# Nanobody design against a LAGLIDADG homing endonuclease domain protein

The target is a homing endonuclease LAGLIDADG domain-containing protein from Calditrichota.

Target sequence: MTQEQKLQKLIALLESYNIPVKSDRGNFRGGLVRYRDAYYFYMNRKLDVDAKIRLIEREFKNWPLESEEGQRVLQQLLEQPVS

Starting nanobody, numbered sequentially along the chain: QVQLVETGGGLVQAGGSLRLSCAASGNISSFKILGWYRQAPGKQRELVAAILAKGVTVYADSVQGRFTISRDNAKNAVYLQMNSLTPEDTAVYFCNAANPASPISGKSYNYWGQGTQVTVSS

Structure prediction before any mutation:
Amino acid sequence: MTQEQKLQKLIALLESYNIPVKSDRGNFRGGLVRYRDAYYFYMNRKLDVDAKIRLIEREFKNWPLESEEGQRVLQQLLEQPVS
Amino acid sequence: QVQLVETGGGLVQAGGSLRLSCAASGNISSFKILGWYRQAPGKQRELVAAILAKGVTVYADSVQGRFTISRDNAKNAVYLQMNSLTPEDTAVYFCNAANPASPISGKSYNYWGQGTQVTVSS
């Protein structure tokens, strides 16, 4: 699995938790942003793939998943080799 | 409430194939995670395969390349195509449909089928 493929699977996991992922330009790295009654995950478009992966992994560590099913999917993605 | 019913299990020789089906009584298009799990005797239930948002799939390492998860929203069904089966694949297979909670608050919904036995003989 390539780093780009890993990134897309992590994005899909965030979206499965009802957290839309947005890429945008600006003076920020990114992270989870609350707006009204929803959360969005923003990533600076200039981050490389590895930096985007680390940003998402950091957020999952800061917000432990309450669902055991989501935890198992996350652990599987974190353990898959990068080709 | 959603009920999930697995079919397609049975006895098969090593190297053979099976296709599991999971029929839902309700609309599966509203679920964010669909999956297959399995539990062998004396072992914990483990993830086999999942479909995430936008149809993105995840597989356990032990089944990668041999199993394929798919869904058919029109039929309210989830499938698991299992090829090149080995005795280590012997387990009860469970279908799962979930809407996990977000970091804000929200109810998670999690439905399991009753399971179907898959037995792979050597």
């Amino acid at each position: 699995m390539t780093q780009e493929q890993k990134l897309q699977k992590l994005i899909a996991l965030l979206e499965s938790y009802n957290i839309p992922v947005k890429s945008d330009r600006g003076n920020f790295r990114g992270g989870l942003v609350r707006y009204r009654d929803a959360y969005y995950f923003y990533m600076n478009r200039k981050l490389d793939v590895d930096a985007k992966i680390r940003l998402i992994e950091r957020e999952f560590k800061n917000w432990p998943l309450e669902s055991e099913e989501g935890q198992r999917v996350l652990q599987q993605l974190l353990e898959q080799p990068v080709s | 409430q959603v009920q999930l019913v697995e079919t397609g299990g049975g006895l098969v020789q090593a190297g053979g194939s099976l296709r599991l089906s999971c029929a839902a009584s309700g609309n599966i298009s509203s679920f964010k995670i669909l999956g297959w799990y399995r539990q062998a005797p004396g072992k914990q239930r483990e993830l086999v395969a999942a479909i995430l948002a936008k149809g993105v799939t995840v597989y356990a390492d032990s089944v990668q390349g041999r199993f394929t998860i798919s869904r058919d929203n029109a039929k309210n069904a989830v499938y698991l195509q299992m090829n090149s089966l080995t005795p280590e694949d012997t387990a009860v297979y469970f279908c799962n449909a979930a809407n996990p909670a977000s970091p804000i608050s929200g109810k998670s919904y999690n439905y399991w089928g009753q399971g179907t036995q898959v037995t792979v003989s050597s």

All structures and binding changes here are computed, not measured in a laboratory.

## S102T

If S102T is made, the binder is predicted to bind as well as the reference, the best design so far, which here is the starting nanobody. S102 in CDR3 only grazes target Y17 and W63, and the slightly larger threonine likewise just brushes Y17, N18 and E66. The reference stays.

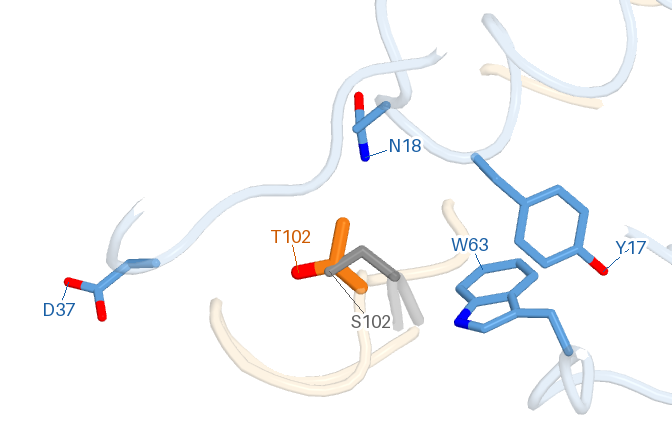
S102T near target Y17, N18, D37 and W63, with the old side chain gray, the new one orange and target residues blue. In every panel, a dashed line is a polar contact in that particular model; the text follows the consensus of the predictions, so the two can differ.

## K32M + Y59F + S102D

Predicted affinity after K32M + Y59F + S102D falls sharply, and no reliable complex emerges. In the reference, CDR1 residue K32 hydrogen-bonds to target N18 and, through its backbone, to S16, while binder Y59 and S102 make only glancing contacts. Losing lysine's polar tip may matter, but the swaps cannot be separated. None is kept.

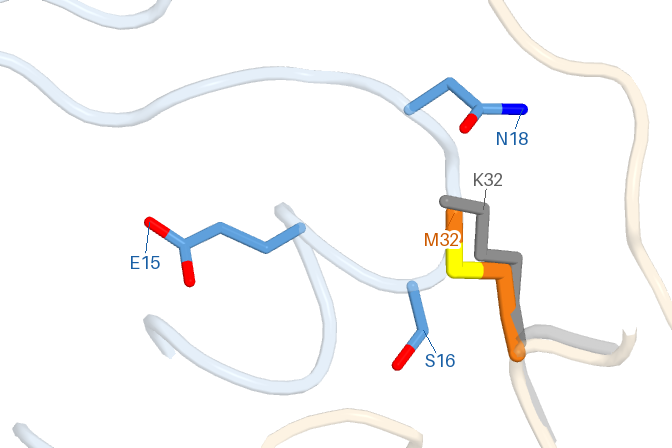
K32M, laid onto the reference pose, beside target E15, S16 and N18.

## L52E + T57S + I104V

According to the model, L52E + T57S + I104V greatly decreases binding, leaving no dependable pose. In CDR2, L52 rests on target A12, L13 and V73, and T57 makes a backbone hydrogen bond to K9. CDR3 residue I104 lies against target R34, D37, A38 and Y39. Putting glutamate's charge on a nonpolar patch is a plausible cause. The reference stands.

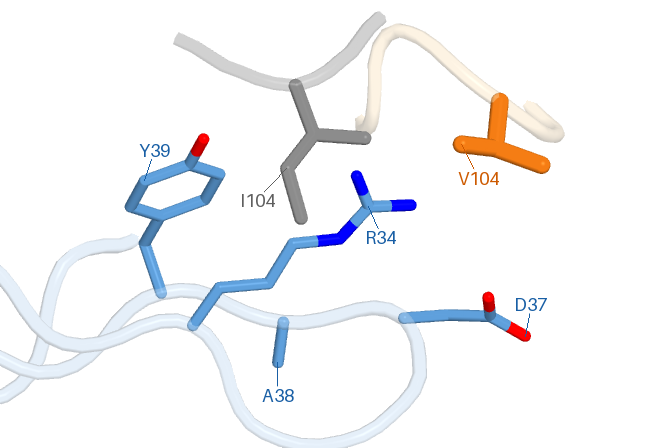
I104V, laid onto the reference pose, with target R34, D37, A38 and Y39.

## L52I + S102Y

Engagement of the target by the L52I + S102Y candidate is predicted to strengthen. I52 keeps target A12 and L13 but lets go of V73. Where serine hardly reached, Y102 lies against target I19, L32, Y39, W63 and L65 and hydrogen-bonds to the W63 backbone. The ring may supply the gain, though neither swap is tested alone. This candidate becomes the reference.

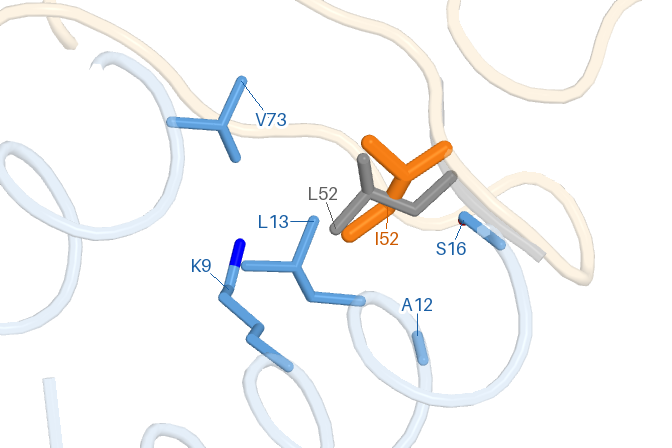
L52I among target K9, A12, L13, S16 and V73.

## I33L

With I33L, the binder is expected to bind equally well. This CDR1 side chain trades light contact with target L13, S16 and G70 for packing against E69. The isomers have the same size and nonpolar character, which may make them interchangeable here. I33 stays.

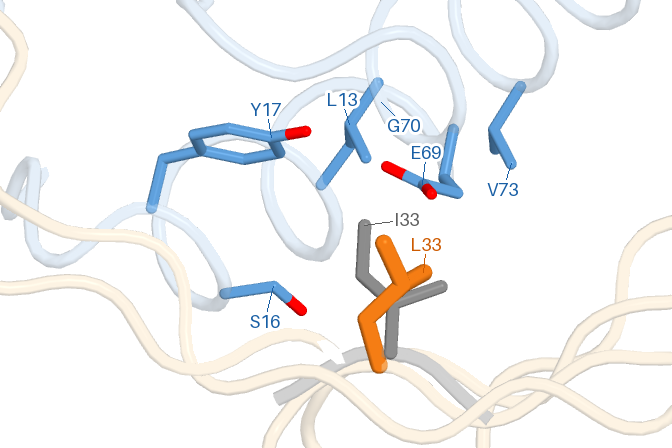
I33L with target L13, S16, Y17, E69, G70 and V73.

## A98F + A101P + P103S

Predicted affinity increases with A98F + A101P + P103S, all in CDR3. A98 has no stable contact, whereas F98 reaches target Y17 and S67. Binder positions 101 and 103 go from glancing contacts to hydrogen bonds, the P101 backbone with target N18 and S103 with D37. Binder Y102 gives up target I19, L32 and Y39, suggesting a rearranged loop. The three swaps share the credit and enter the reference.

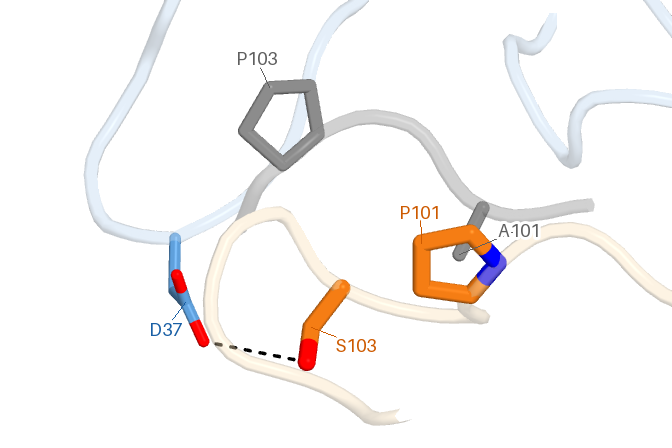
P103S and A101P, with the old binder laid onto the new pose and target D37 drawn.

## F98W

The model indicates that F98W decreases binding. Tryptophan retains phenylalanine's contacts with target Y17 and S67 and adds G70, so the contacts do not explain the loss. The bulkier ring may fit less comfortably. F98 stays.

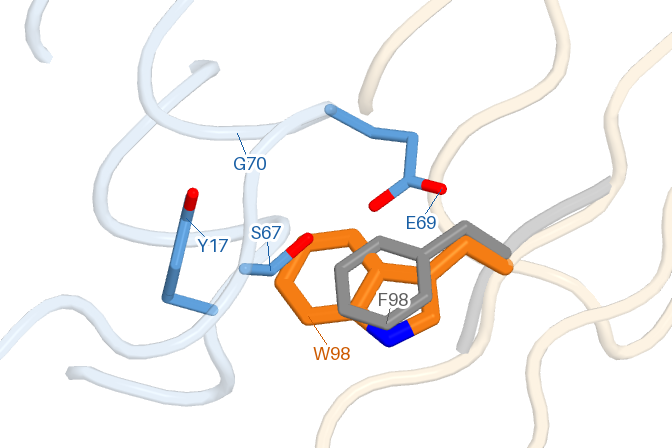
F98W against target Y17, S67, E69 and G70.

## V58M + Y102L

Modelled engagement wanes with V58M + Y102L. V58 in CDR2 sits against target V73, Q76 and L77, and methionine misses Q76, which also loses its hydrogen bond to binder D61. Y102 now rests on target N18, which leucine scarcely reaches. Either loss could contribute, and neither swap is kept.

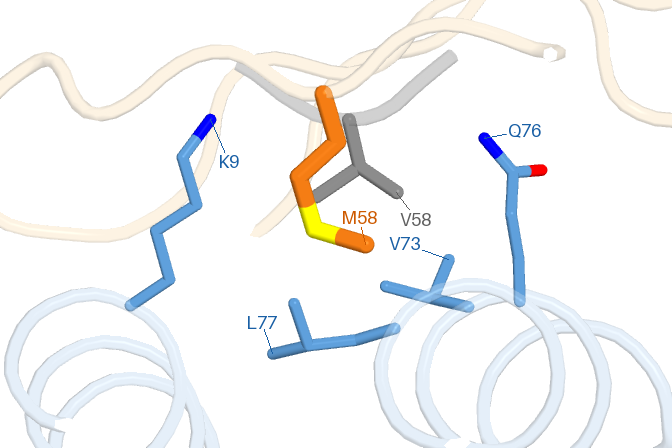
V58M beside target K9, V73, Q76 and L77.

## Y102F

If Y102F is made, predicted binding stays about the same. Phenylalanine rests on target N18 just as tyrosine does, suggesting that the hydroxyl is dispensable in this version of the loop. The reference keeps Y102.

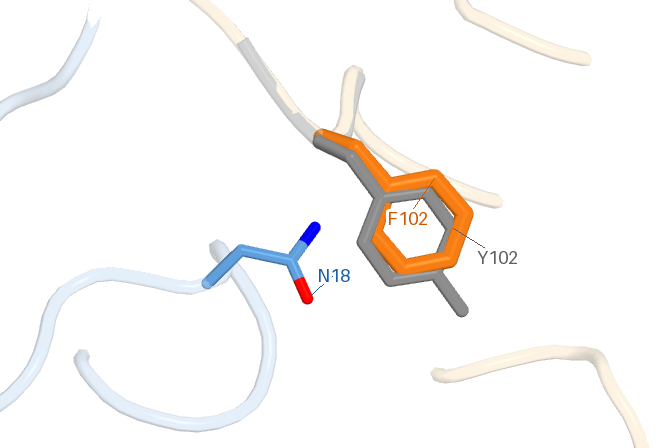
Y102F next to target N18.

## I33V + A53T + I104L

Computed affinity decreases after I33V + A53T + I104L. The shorter V33 loses the packing of I33 against target S16 and Y17. In CDR2, A53 nestles against target A12, E15 and S16, but T53 holds no lasting contact, and the salt bridge from binder K54 to target E15 disappears. L104 preserves isoleucine's contacts, so the other swaps are likelier causes. The reference stands.

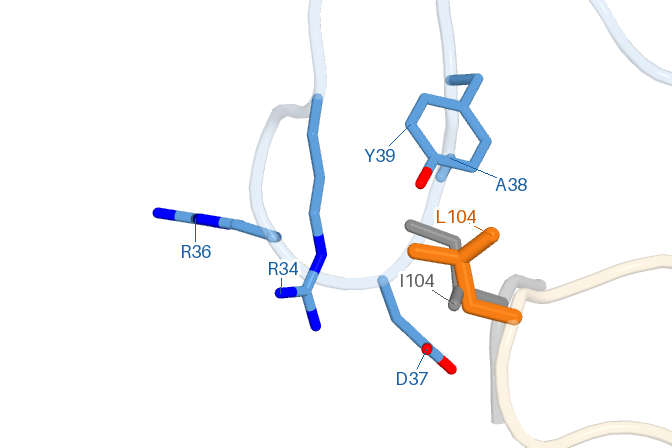
I104L with target R34, R36, D37, A38 and Y39.

## P101E

According to the model, P101E weakens binding. The backbone hydrogen bond to target N18 is lost, and glutamate merely skims Y17 and N18. Binder S103 loses its bond to target D37, while Y102 moves from N18 to I19 and L32. Proline's rigidity may hold the loop in register, so far as these shifts indicate. P101 stays.

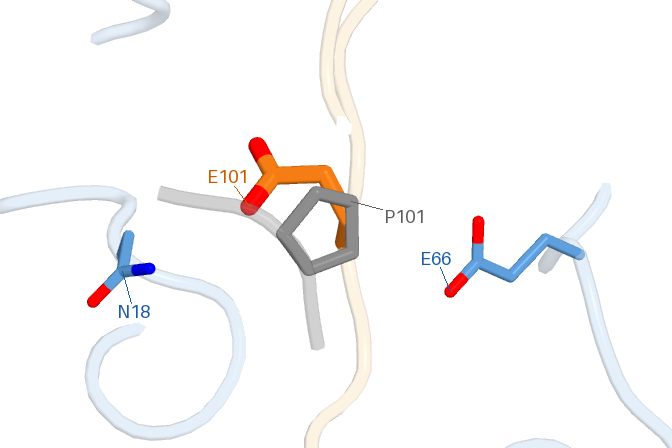
P101E near target N18 and E66.

## I52Y + T57Y + I104L

Engagement by the I52Y + T57Y + I104L candidate is predicted to drop steeply, with no trustworthy pose. In the reference, I52 fits against target A12 and L13, and the T57 backbone bonds to K9. Large rings may crowd this helix, whereas L104 has already proved able to keep its contacts in a model. The swaps are discarded.

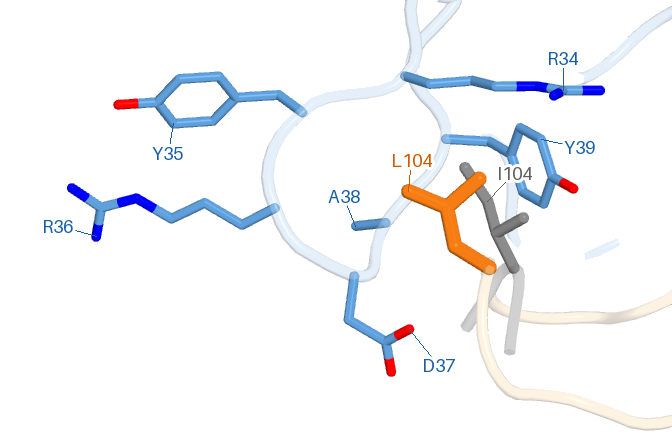
I104L with target R34, Y35, R36, D37, A38 and Y39.

## N110S

With N110S, the binder is expected to bind better. Both asparagine and serine at this CDR3 position hydrogen-bond to target E69. Elsewhere, binder R45 gains a salt bridge to target E68 and F98 settles against E69, while binder Y37 loses its packing and W112 its hydrogen bond with E69. The shorter side chain may let these neighbours sit more favorably. This candidate becomes the reference.

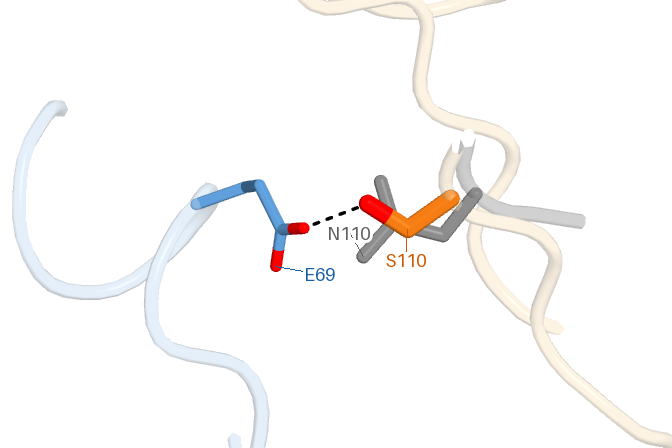
N110S beside target E69.

## I33A + F98R

Predicted affinity plunges after I33A + F98R. Alanine gives up the contacts of I33 with target S16 and Y17. R98 lies against target Y17 and E69 instead of S67 and E69, but forms no salt bridge, and the one between binder R45 and target E68 breaks. Lost nonpolar packing is a likely cause. The reference stands.

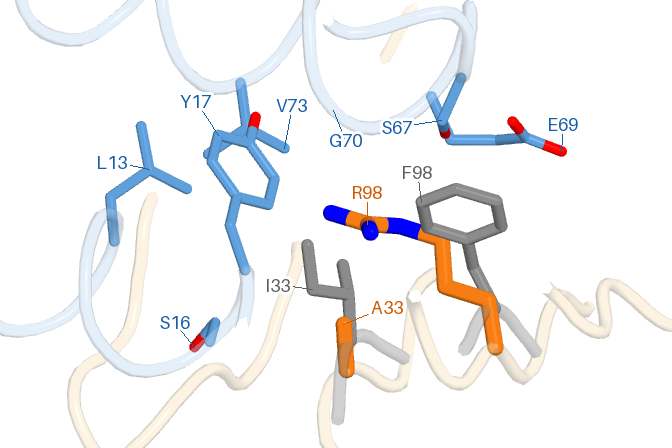
F98R and I33A with target L13, S16, Y17, S67, E69, G70 and V73.

## I33T + A53D + F98D

In the model, I33T + A53D + F98D greatly reduces binding and yields no credible complex. Each swap makes a nonpolar contact residue polar or charged. On the reference pose, D53 would face target E15 and D98 would face E69, so repulsion may compound the lost packing. None is kept.

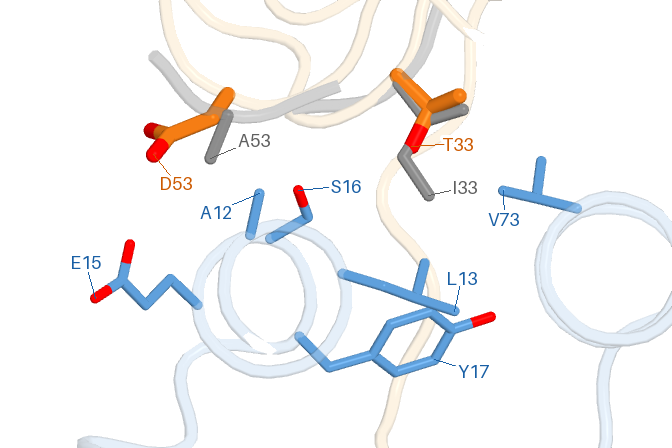
A53D and I33T, laid onto the reference pose, with target A12, L13, E15, S16, Y17 and V73.

## V58M

Modelled engagement falls sharply with V58M alone. Of valine's partners, target V73, Q76 and L77, methionine retains only L77. Binder framework residues Y37 and R45 also lose their hold on target R72, and R45 on E68. The long side chain seems to disturb how the binder sits on this helix, and may also explain the earlier V58M + Y102L result. V58 stays.

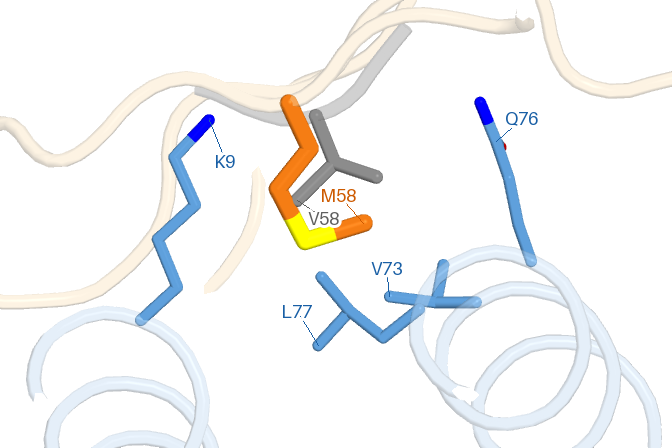
V58M facing target K9, V73, Q76 and L77.

## V58T + Y102L + S105D

If V58T + Y102L + S105D is made, the binder is predicted to bind far worse, in a shifted pose. T58, similar to valine in shape but polar, only brushes target K9 and L77. L102 loses target N18. S105 in CDR3 hydrogen-bonds to target D37 through side chain and backbone, whereas D105 makes no stable contact, perhaps because like charges repel. No swap can be singled out, and the reference stands.

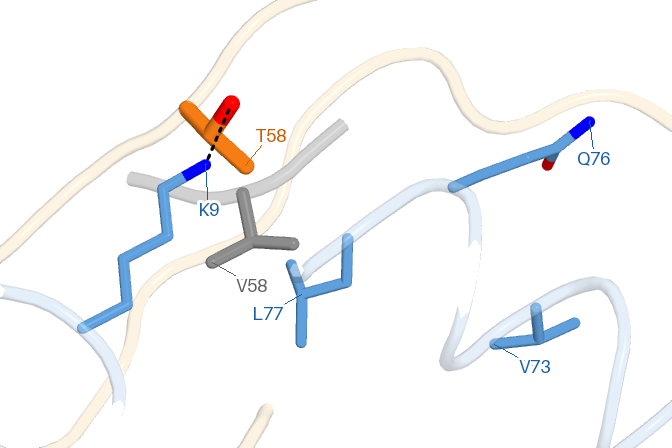
V58T near target K9, V73, Q76 and L77.

## I52D + P101L + I104L

Computed affinity drops steeply after I52D + P101L + I104L, and the model finds no convincing pose. Aspartate would bring charge to the nonpolar target residues A12 and L13, echoing the earlier L52E. P101L removes the proline whose backbone bonds to target N18. Both seem likelier causes than the conservative I104L. The reference is unchanged.

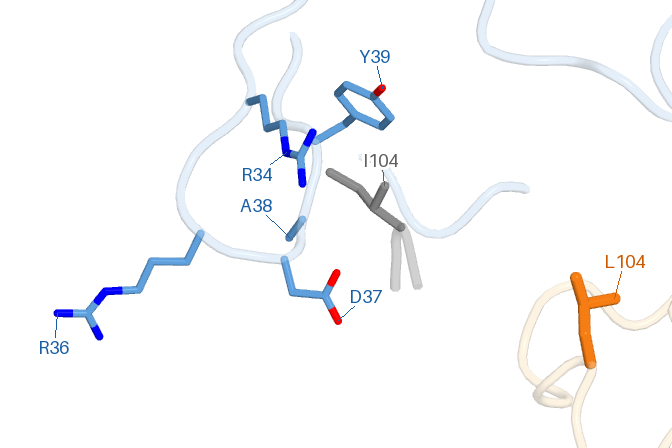
I104L, laid onto the reference pose, with target R34, R36, D37, A38 and Y39.

## The final design and what the target wants

The best design carries L52I + A98F + A101P + S102Y + P103S + N110S. It has a confidently modelled interface and is predicted to bind far better than the starting nanobody.

Final sequence: QVQLVETGGGLVQAGGSLRLSCAASGNISSFKILGWYRQAPGKQRELVAAIIAKGVTVYADSVQGRFTISRDNAKNAVYLQMNSLTPEDTAVYFCNAFNPPYSISGKSYSYWGQGTQVTVSS

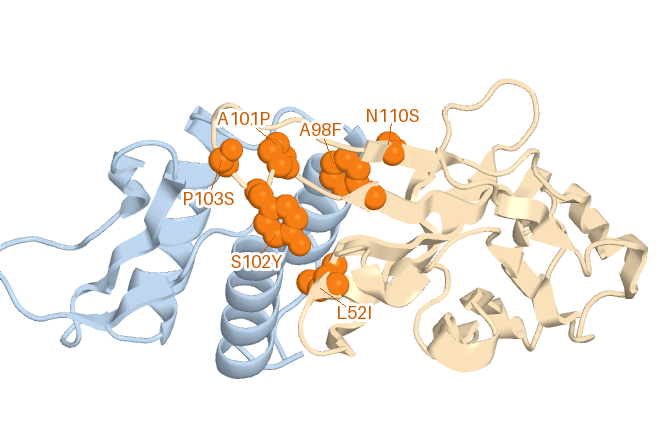
The final complex, with the target pale blue, the binder pale orange and side chains that differ from the start as orange spheres.

Against the target's helices, the predictions favor compact nonpolar side chains: binder I52 on target A12 and L13, A53 beside E15 and S16, and V58 on V73, Q76 and L77. Binder position 33 accepts isoleucine or leucine, and position 98 does better with phenylalanine than tryptophan. Polar links accompany this packing, from binder K32 to target N18, K54 to E15, R45 to E68 and S110 to E69.

Along the target's loops, the predictions favor proline at binder position 101 and an aromatic ring at 102, both meeting target N18. Binder S103 and S105 hydrogen-bond to target D37, flanking the nonpolar I104, which covers target R34, D37, A38 and Y39.

The clearest single swaps to avoid are V58M, F98W and P101E. Evidence from combined swaps also argues against shrinking binder position 33, enlarging 52 or 53, putting charge at 52 or 98, and placing acidic side chains opposite target E15, D37 or E69.